Scientist: The target is UPF0102 protein ABSDF1354.

Target sequence: MVVAQQLGQWAEQTALKLLKEQNYEWVASNYHSRRGEVDLIVKRGNELIFVEVKARGQGNYGQACEMVTLSKQKKIIKTAMRFLQRYPSYQDFYCRFDVICFDFPQKIAKTVQQDFSKFHYDLQWIENAFTLD

Starting binder: MSTSEQARDVLRRAGLEGYIFLRKRKEDGRTVYSPGRFSFSEDEIRRLASMSDEELERRLAAIKDELEEFLQ

Colleague: All structures and binding outcomes here are predictions, with no measurements behind them.

Scientist: Are the binder substitutions G18S, K24Q and S34P likely to hurt the interaction?

Colleague: Yes, predicted binding suffers badly. The binder's Lys24 originally rests against target Tyr94, while its Gly18 and Ser34 only graze the target. The mutant has no reliable pose, so the cause is uncertain, but proline lacks a backbone NH and may disrupt the second strand.

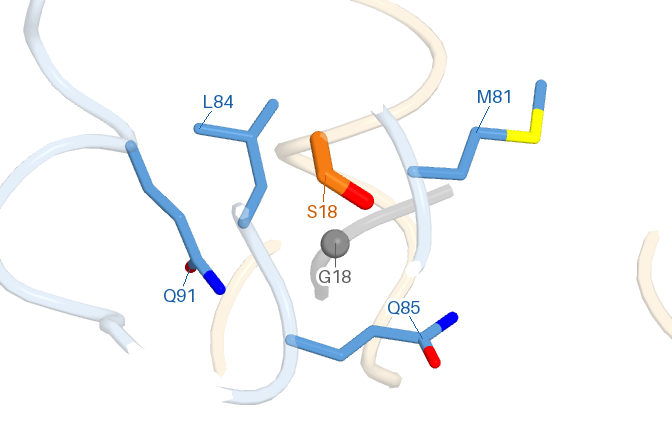
G18S on the earlier pose near target Met81, Leu84 and Gln85, with the old side chain gray, the new orange and target residues blue. The close-ups each come from a single predicted structure, whose polar contacts are dashed; the description keeps to bonds found in a majority of the models.

Scientist: How do S4N and F21D affect the thermodynamic favorability of binding?

Colleague: It drops steeply in the prediction, with no convincing pose. Binder Ser4 hardly meets the target, but the binder's loop residue Phe21 nestles against target Ile77, Ala80, Met81, Leu84, Cys95 and Phe97. A charged aspartate probably suits that greasy patch poorly.

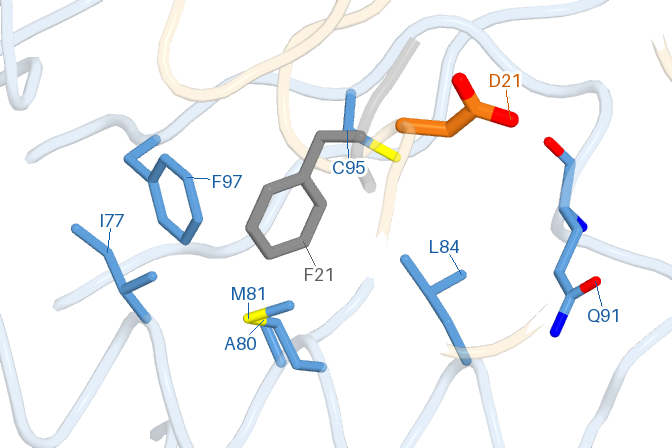
F21D beside target Ile77, Ala80, Met81, Leu84 and Phe97.

Scientist: Would I20G with Q72D count as affinity-maturing?

Colleague: Yes, predicted affinity improves, and this becomes the baseline. In the binder's loops, Gly20 now brushes target Met81, and Asp72 keeps the backbone hydrogen bond to target Arg35. The pose shifts: binder Leu22 gains target Met81, while binder Phe21 trades target Ile77 and Ala80 for Gln91. Glycine's flexibility may permit this, though neither substitution is isolated.

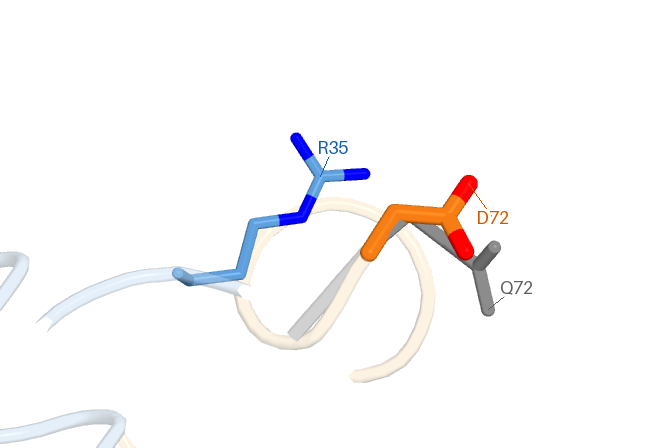
Q72D beside target Arg35.

Scientist: Consider P35F with G36A. Do they raise, lower or preserve binding?

Colleague: They lower predicted binding sharply, leaving no dependable pose. Binder Pro35, in the second strand, and Gly36, in the following loop, only skim target Met81, so their contacts don't explain the loss.

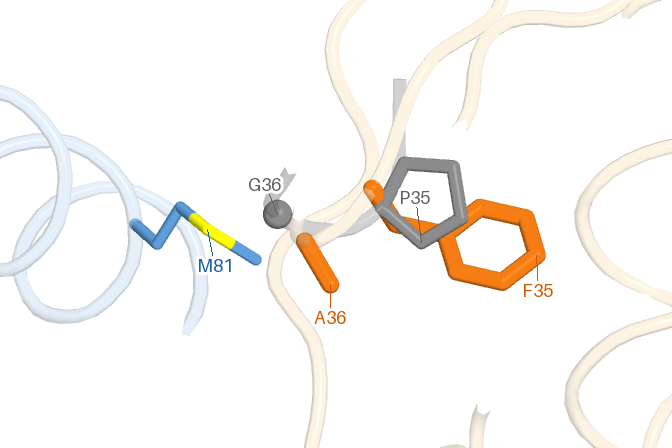
G36A and P35F on the earlier pose, near target Met81.

Scientist: Is binding lower or higher after R23K, G36A and A62E?

Colleague: Far lower, as modelled, with no settled pose. In the baseline, binder Arg23 in the first strand pairs backbones with target Cys95, lies along Asp92, Phe93 and Tyr94, and hydrogen bonds to Tyr94 and the Asp92 backbone. Binder Ala62 has no steady contact. Which substitution does the damage is unclear.

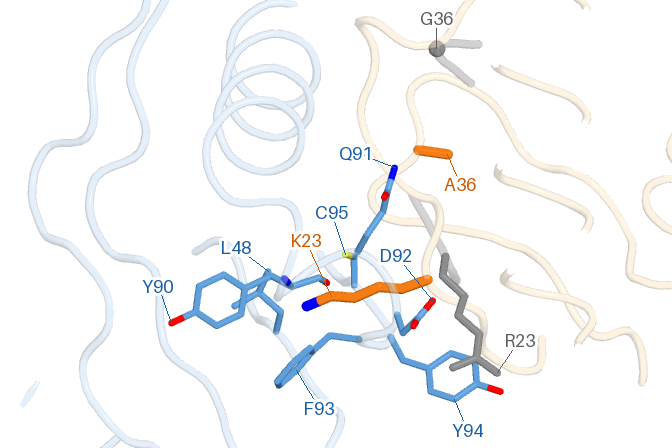
R23K and G36A on the earlier pose, with target Asp92, Phe93, Tyr94 and Cys95.

Scientist: Would swapping the baseline for the R23K and P35F mutant improve our hit?

Colleague: No, a major setback is predicted. It alters both the binder residue paired with target Cys95 and one near target Met81. No trustworthy pose emerges, and their effects can't be separated.

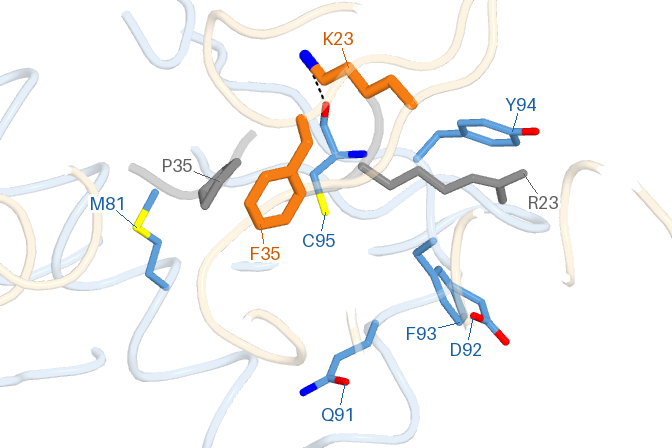
R23K and P35F with target Met81, Asp92, Tyr94 and Cys95.

Scientist: Are R25F and F70Q likely to hurt the interaction?

Colleague: Yes, the predicted harm is severe, with no clear pose. Binder Arg25 hydrogen bonds to target Tyr94, which a phenylalanine side chain cannot do. Binder Phe70, in the third helix, sits against target Lys74, Ile77, Lys78 and Leu132. Glutamine probably covers their hydrocarbon portions less well.

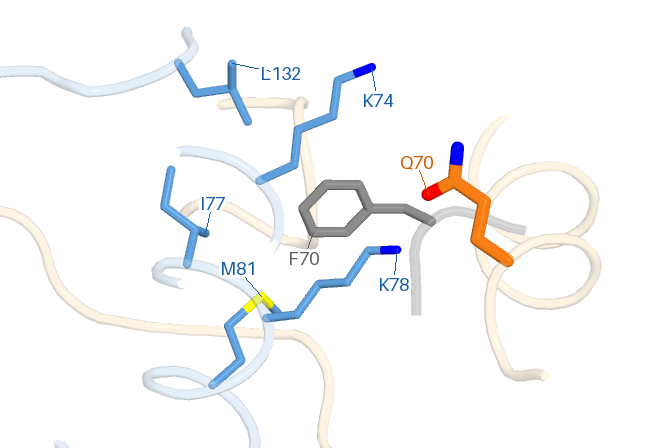
F70Q on the earlier pose, near target Lys74, Ile77, Lys78 and Leu132.

Scientist: What happens to the favorability of binding with R8N and P35I?

Colleague: Computed favorability falls a long way. Arg8, in the binder's first helix, leans on target Gln91 and forms a salt bridge with Asp92. The shorter, neutral asparagine only hydrogen bonds to Gln91, and binder Ile35 makes no lasting contact. The pose shifts, and binder Arg23 loses its bond to the target's Asp92 backbone, which may add to the cost.

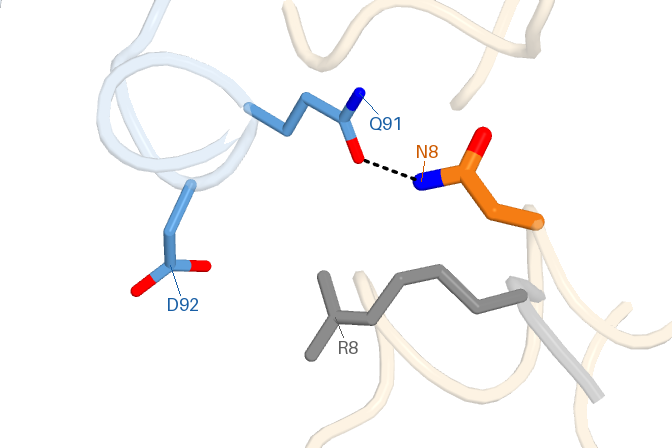
R8N beside target Gln91 and Asp92.

Scientist: Would R23Q and F70R mature affinity?

Colleague: No, they erode predicted affinity heavily, and the pose is uncertain. Binder Gln23 removes a positive charge beside target Asp92, while binder Arg70 brings one toward target Lys74 and Lys78. Either could be costly.

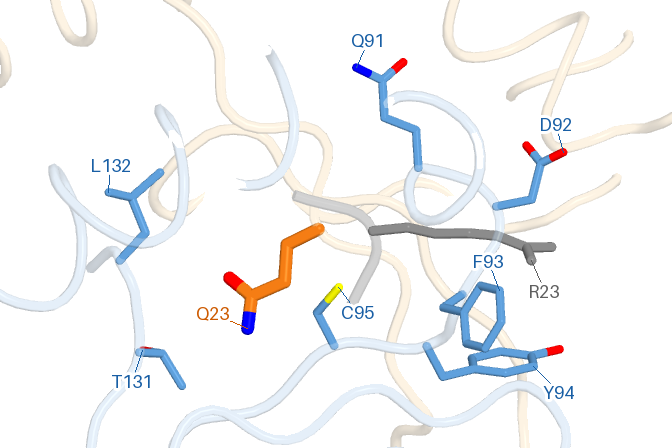
R23Q with target Asp92, Phe93, Tyr94 and Cys95.

Scientist: Consider Q6L, L16I and R23K. Do they raise, lower or preserve binding?

Colleague: They raise modelled binding, and all three join the baseline. Binder Lys23 keeps the backbone pairing, gives up the hydrogen bond to target Tyr94 and gains a salt bridge to target Asp92, while binder Arg8 loses its own. Binder positions 6 and 16 have no steady target contact, yet may matter, since R23K fares badly in other company.

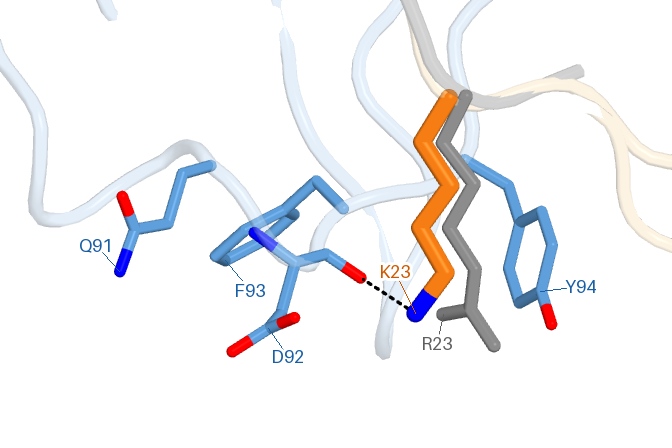
R23K beside target Gln91, Asp92, Phe93 and Tyr94.

Scientist: Is binding lower or higher after G36A and R59E?

Colleague: Much lower, by prediction. Binder Ala36, like the glycine, only grazes target Met81 and Leu132, and now Asp133 too. Position 59, in the binder's third helix, has no lasting contact either way. Binder Arg37 loses target Leu132, and binder Leu71 loses target Lys78. The loop may need a backbone shape that glycine adopts more easily.

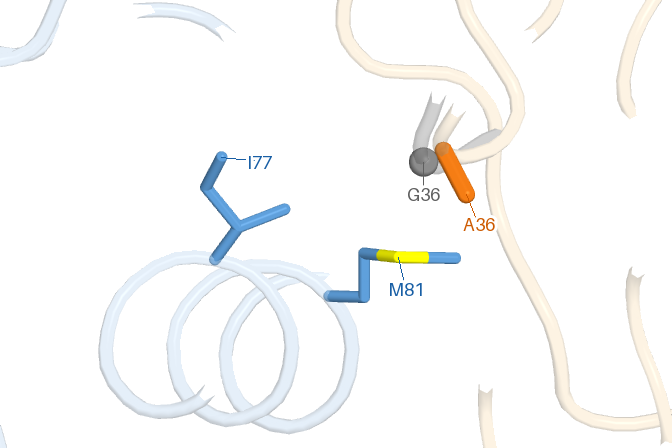
G36A near target Ile77 and Met81.

Scientist: Would trading the baseline for the S4E, K23N and D72R mutant be an improvement?

Colleague: No, it is a large computed step back. Binder Glu4 meets target Tyr94 instead of hydrogen bonding to Asp92. In a shifted pose, binder Asn23 rests on target Thr131, without the Asp92 salt bridge or the Cys95 pairing. Binder Arg72 keeps a backbone bond to target Arg35 but loses the aspartate's salt bridge to it. All three losses could contribute.

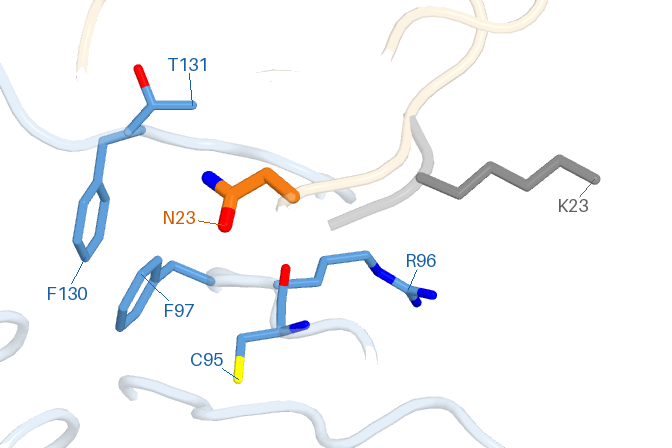
K23N with the old binder laid onto the new pose, near target Cys95, Phe97 and Thr131.

Scientist: Are E5R, G18N and K23R likely to hurt the interaction?

Colleague: Yes, expected binding weakens greatly, with no credible pose. Binder Glu5 has no steady contact, and binder Gly18 only skims target Arg82 and Gln85. Restoring binder Arg23 might cost the lysine's salt bridge, but earlier baselines accommodate arginine, so the contacts don't explain a drop this large.

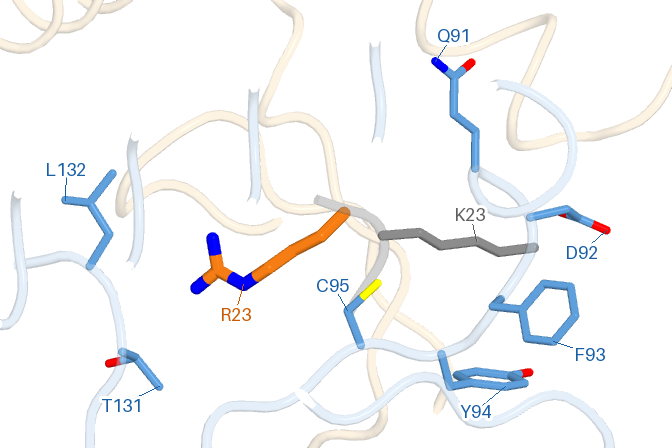
K23R with target Asp92, Phe93, Tyr94 and Cys95.

Scientist: How is the favorability of binding affected by G36A and E69A?

Colleague: It plunges in the prediction, and the pose is unresolved. Binder Glu69, in the third helix, makes no stable target contact, so suspicion again falls on the loss of the binder's loop glycine near target Met81 and Leu132.

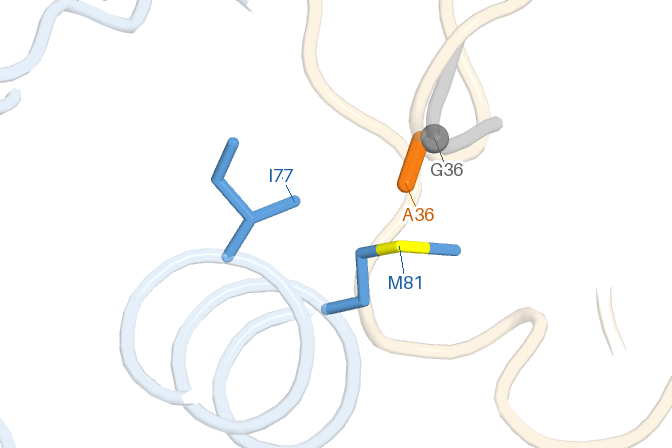
G36A on the earlier pose, near target Ile77 and Met81.

Scientist: Would E5I, F21W and L71V be considered affinity-maturing?

Colleague: No, modelled affinity falls sharply, without a reliable pose. Binder Phe21 now only brushes target Leu84, but tryptophan may be too bulky for that loop. Binder Leu71 lies against target Lys78 and Met81, and valine is shorter and less suited to a helix. The blame can't be assigned.

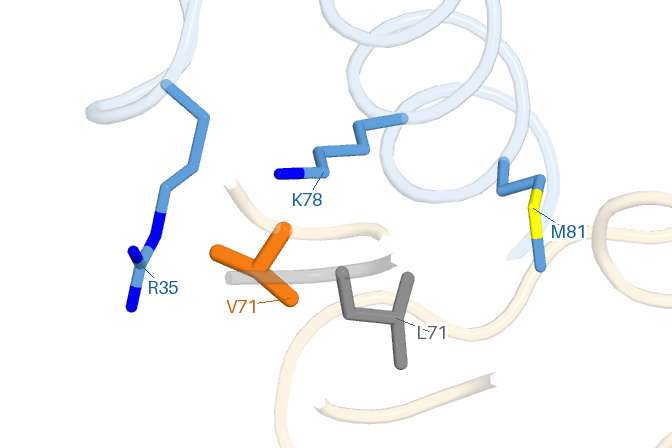
L71V on the earlier pose, near target Arg35, Lys78 and Met81.

Scientist: Take G36A with A61E. Is binding raised, lowered or preserved?

Colleague: Predicted binding is greatly lowered, with no convincing pose. Binder Ala61, in the third helix, has no lasting target contact. Every mutant carrying G36A fares badly, which suggests that even a methyl group is unwelcome there, though it never appears alone.

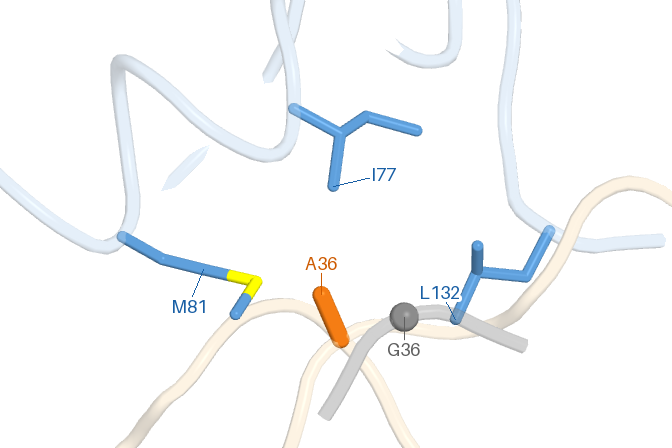
G36A near target Ile77, Met81 and Leu132.

Scientist: Is binding lower or higher after P35F and E57R?

Colleague: Far higher, as computed, and both enter the baseline. Binder Phe35 presses against target Met81, which the proline only skims, and aromatic rings pair well with methionine. Binder Arg8 gains target Pro88, and binder Ser34 gains target Asp133. Binder Arg57 has no steady contact, so the ring is the likelier cause, but it isn't isolated. Its earlier failures suggest that its effect depends on the accompanying sequence.

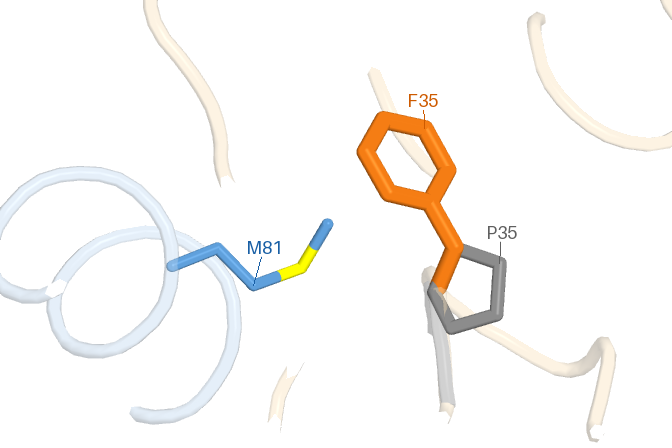
P35F beside target Met81.

Scientist: Would swapping in Y19F, F38L and F70D improve our hit?

Colleague: No, a severe setback is predicted, with no settled pose. Binder Tyr19, lying on target Met81 and Arg82, loses its hydroxyl, while binder Phe38 hardly reaches target Asp133. Binder Asp70 might seem to suit target Lys74 and Lys78, but their hydrocarbon stems and Leu132 probably favor the ring.

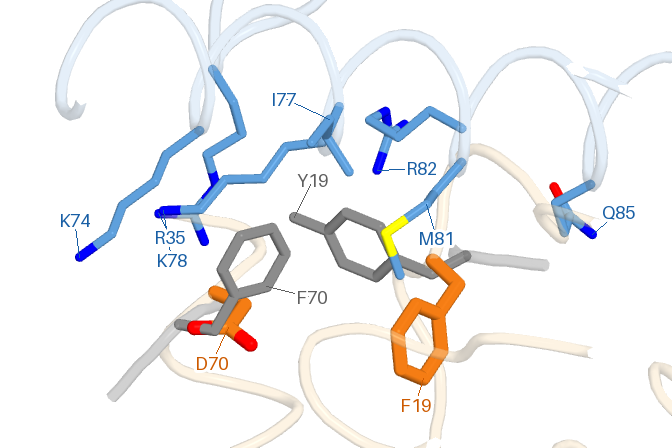
F70D and Y19F on the earlier pose, near target Lys74, Lys78, Met81 and Arg82.

Scientist: Which design is best overall?

Colleague: The one carrying Q6L, L16I, I20G, R23K, P35F, E57R and Q72D. It is predicted to bind far better than the start, with a confidently modelled interface.

Final binder: MSTSELARDVLRRAGIEGYGFLKKRKEDGRTVYSFGRFSFSEDEIRRLASMSDEELRRRLAAIKDELEEFLD

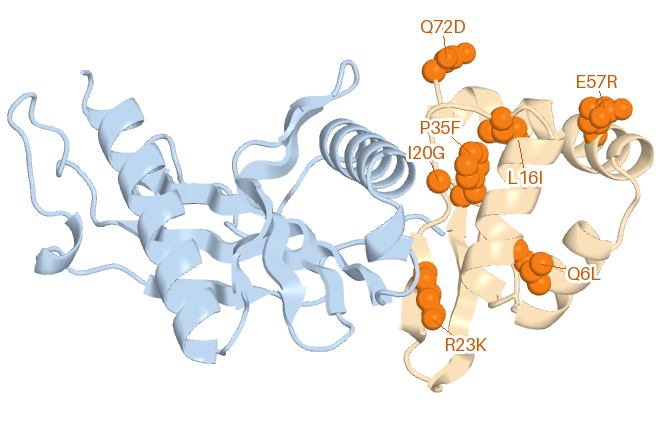
The final complex, with the target pale blue, the binder pale orange and side chains that differ from the start as orange spheres.

Scientist: What does this target want from a binder?

Colleague: The predictions favor a strand that pairs backbones with target Cys95 through binder position 23, with a long positive side chain there, here lysine, beside target Asp92. Target Met81 is best surrounded by nonpolar and aromatic groups, supplied by binder Tyr19, Leu22 and Phe35, while binder Gly20 bonds to its backbone. Binder Phe70 covers target Lys74, Lys78 and Leu132. Polar residues complete the interface: binder Ser4 and Arg8 around target Gln91, binder Arg25 and Thr31 at target Tyr94, and binder Lys24 and Ser39 at target Asp133.

In the binder, they disfavor replacing Gly36 with alanine, making position 70 polar or charged, putting aspartate at 21, and putting neutral amides at 8 or 23. Each of these comes with other substitutions, so the individual lessons remain inferences.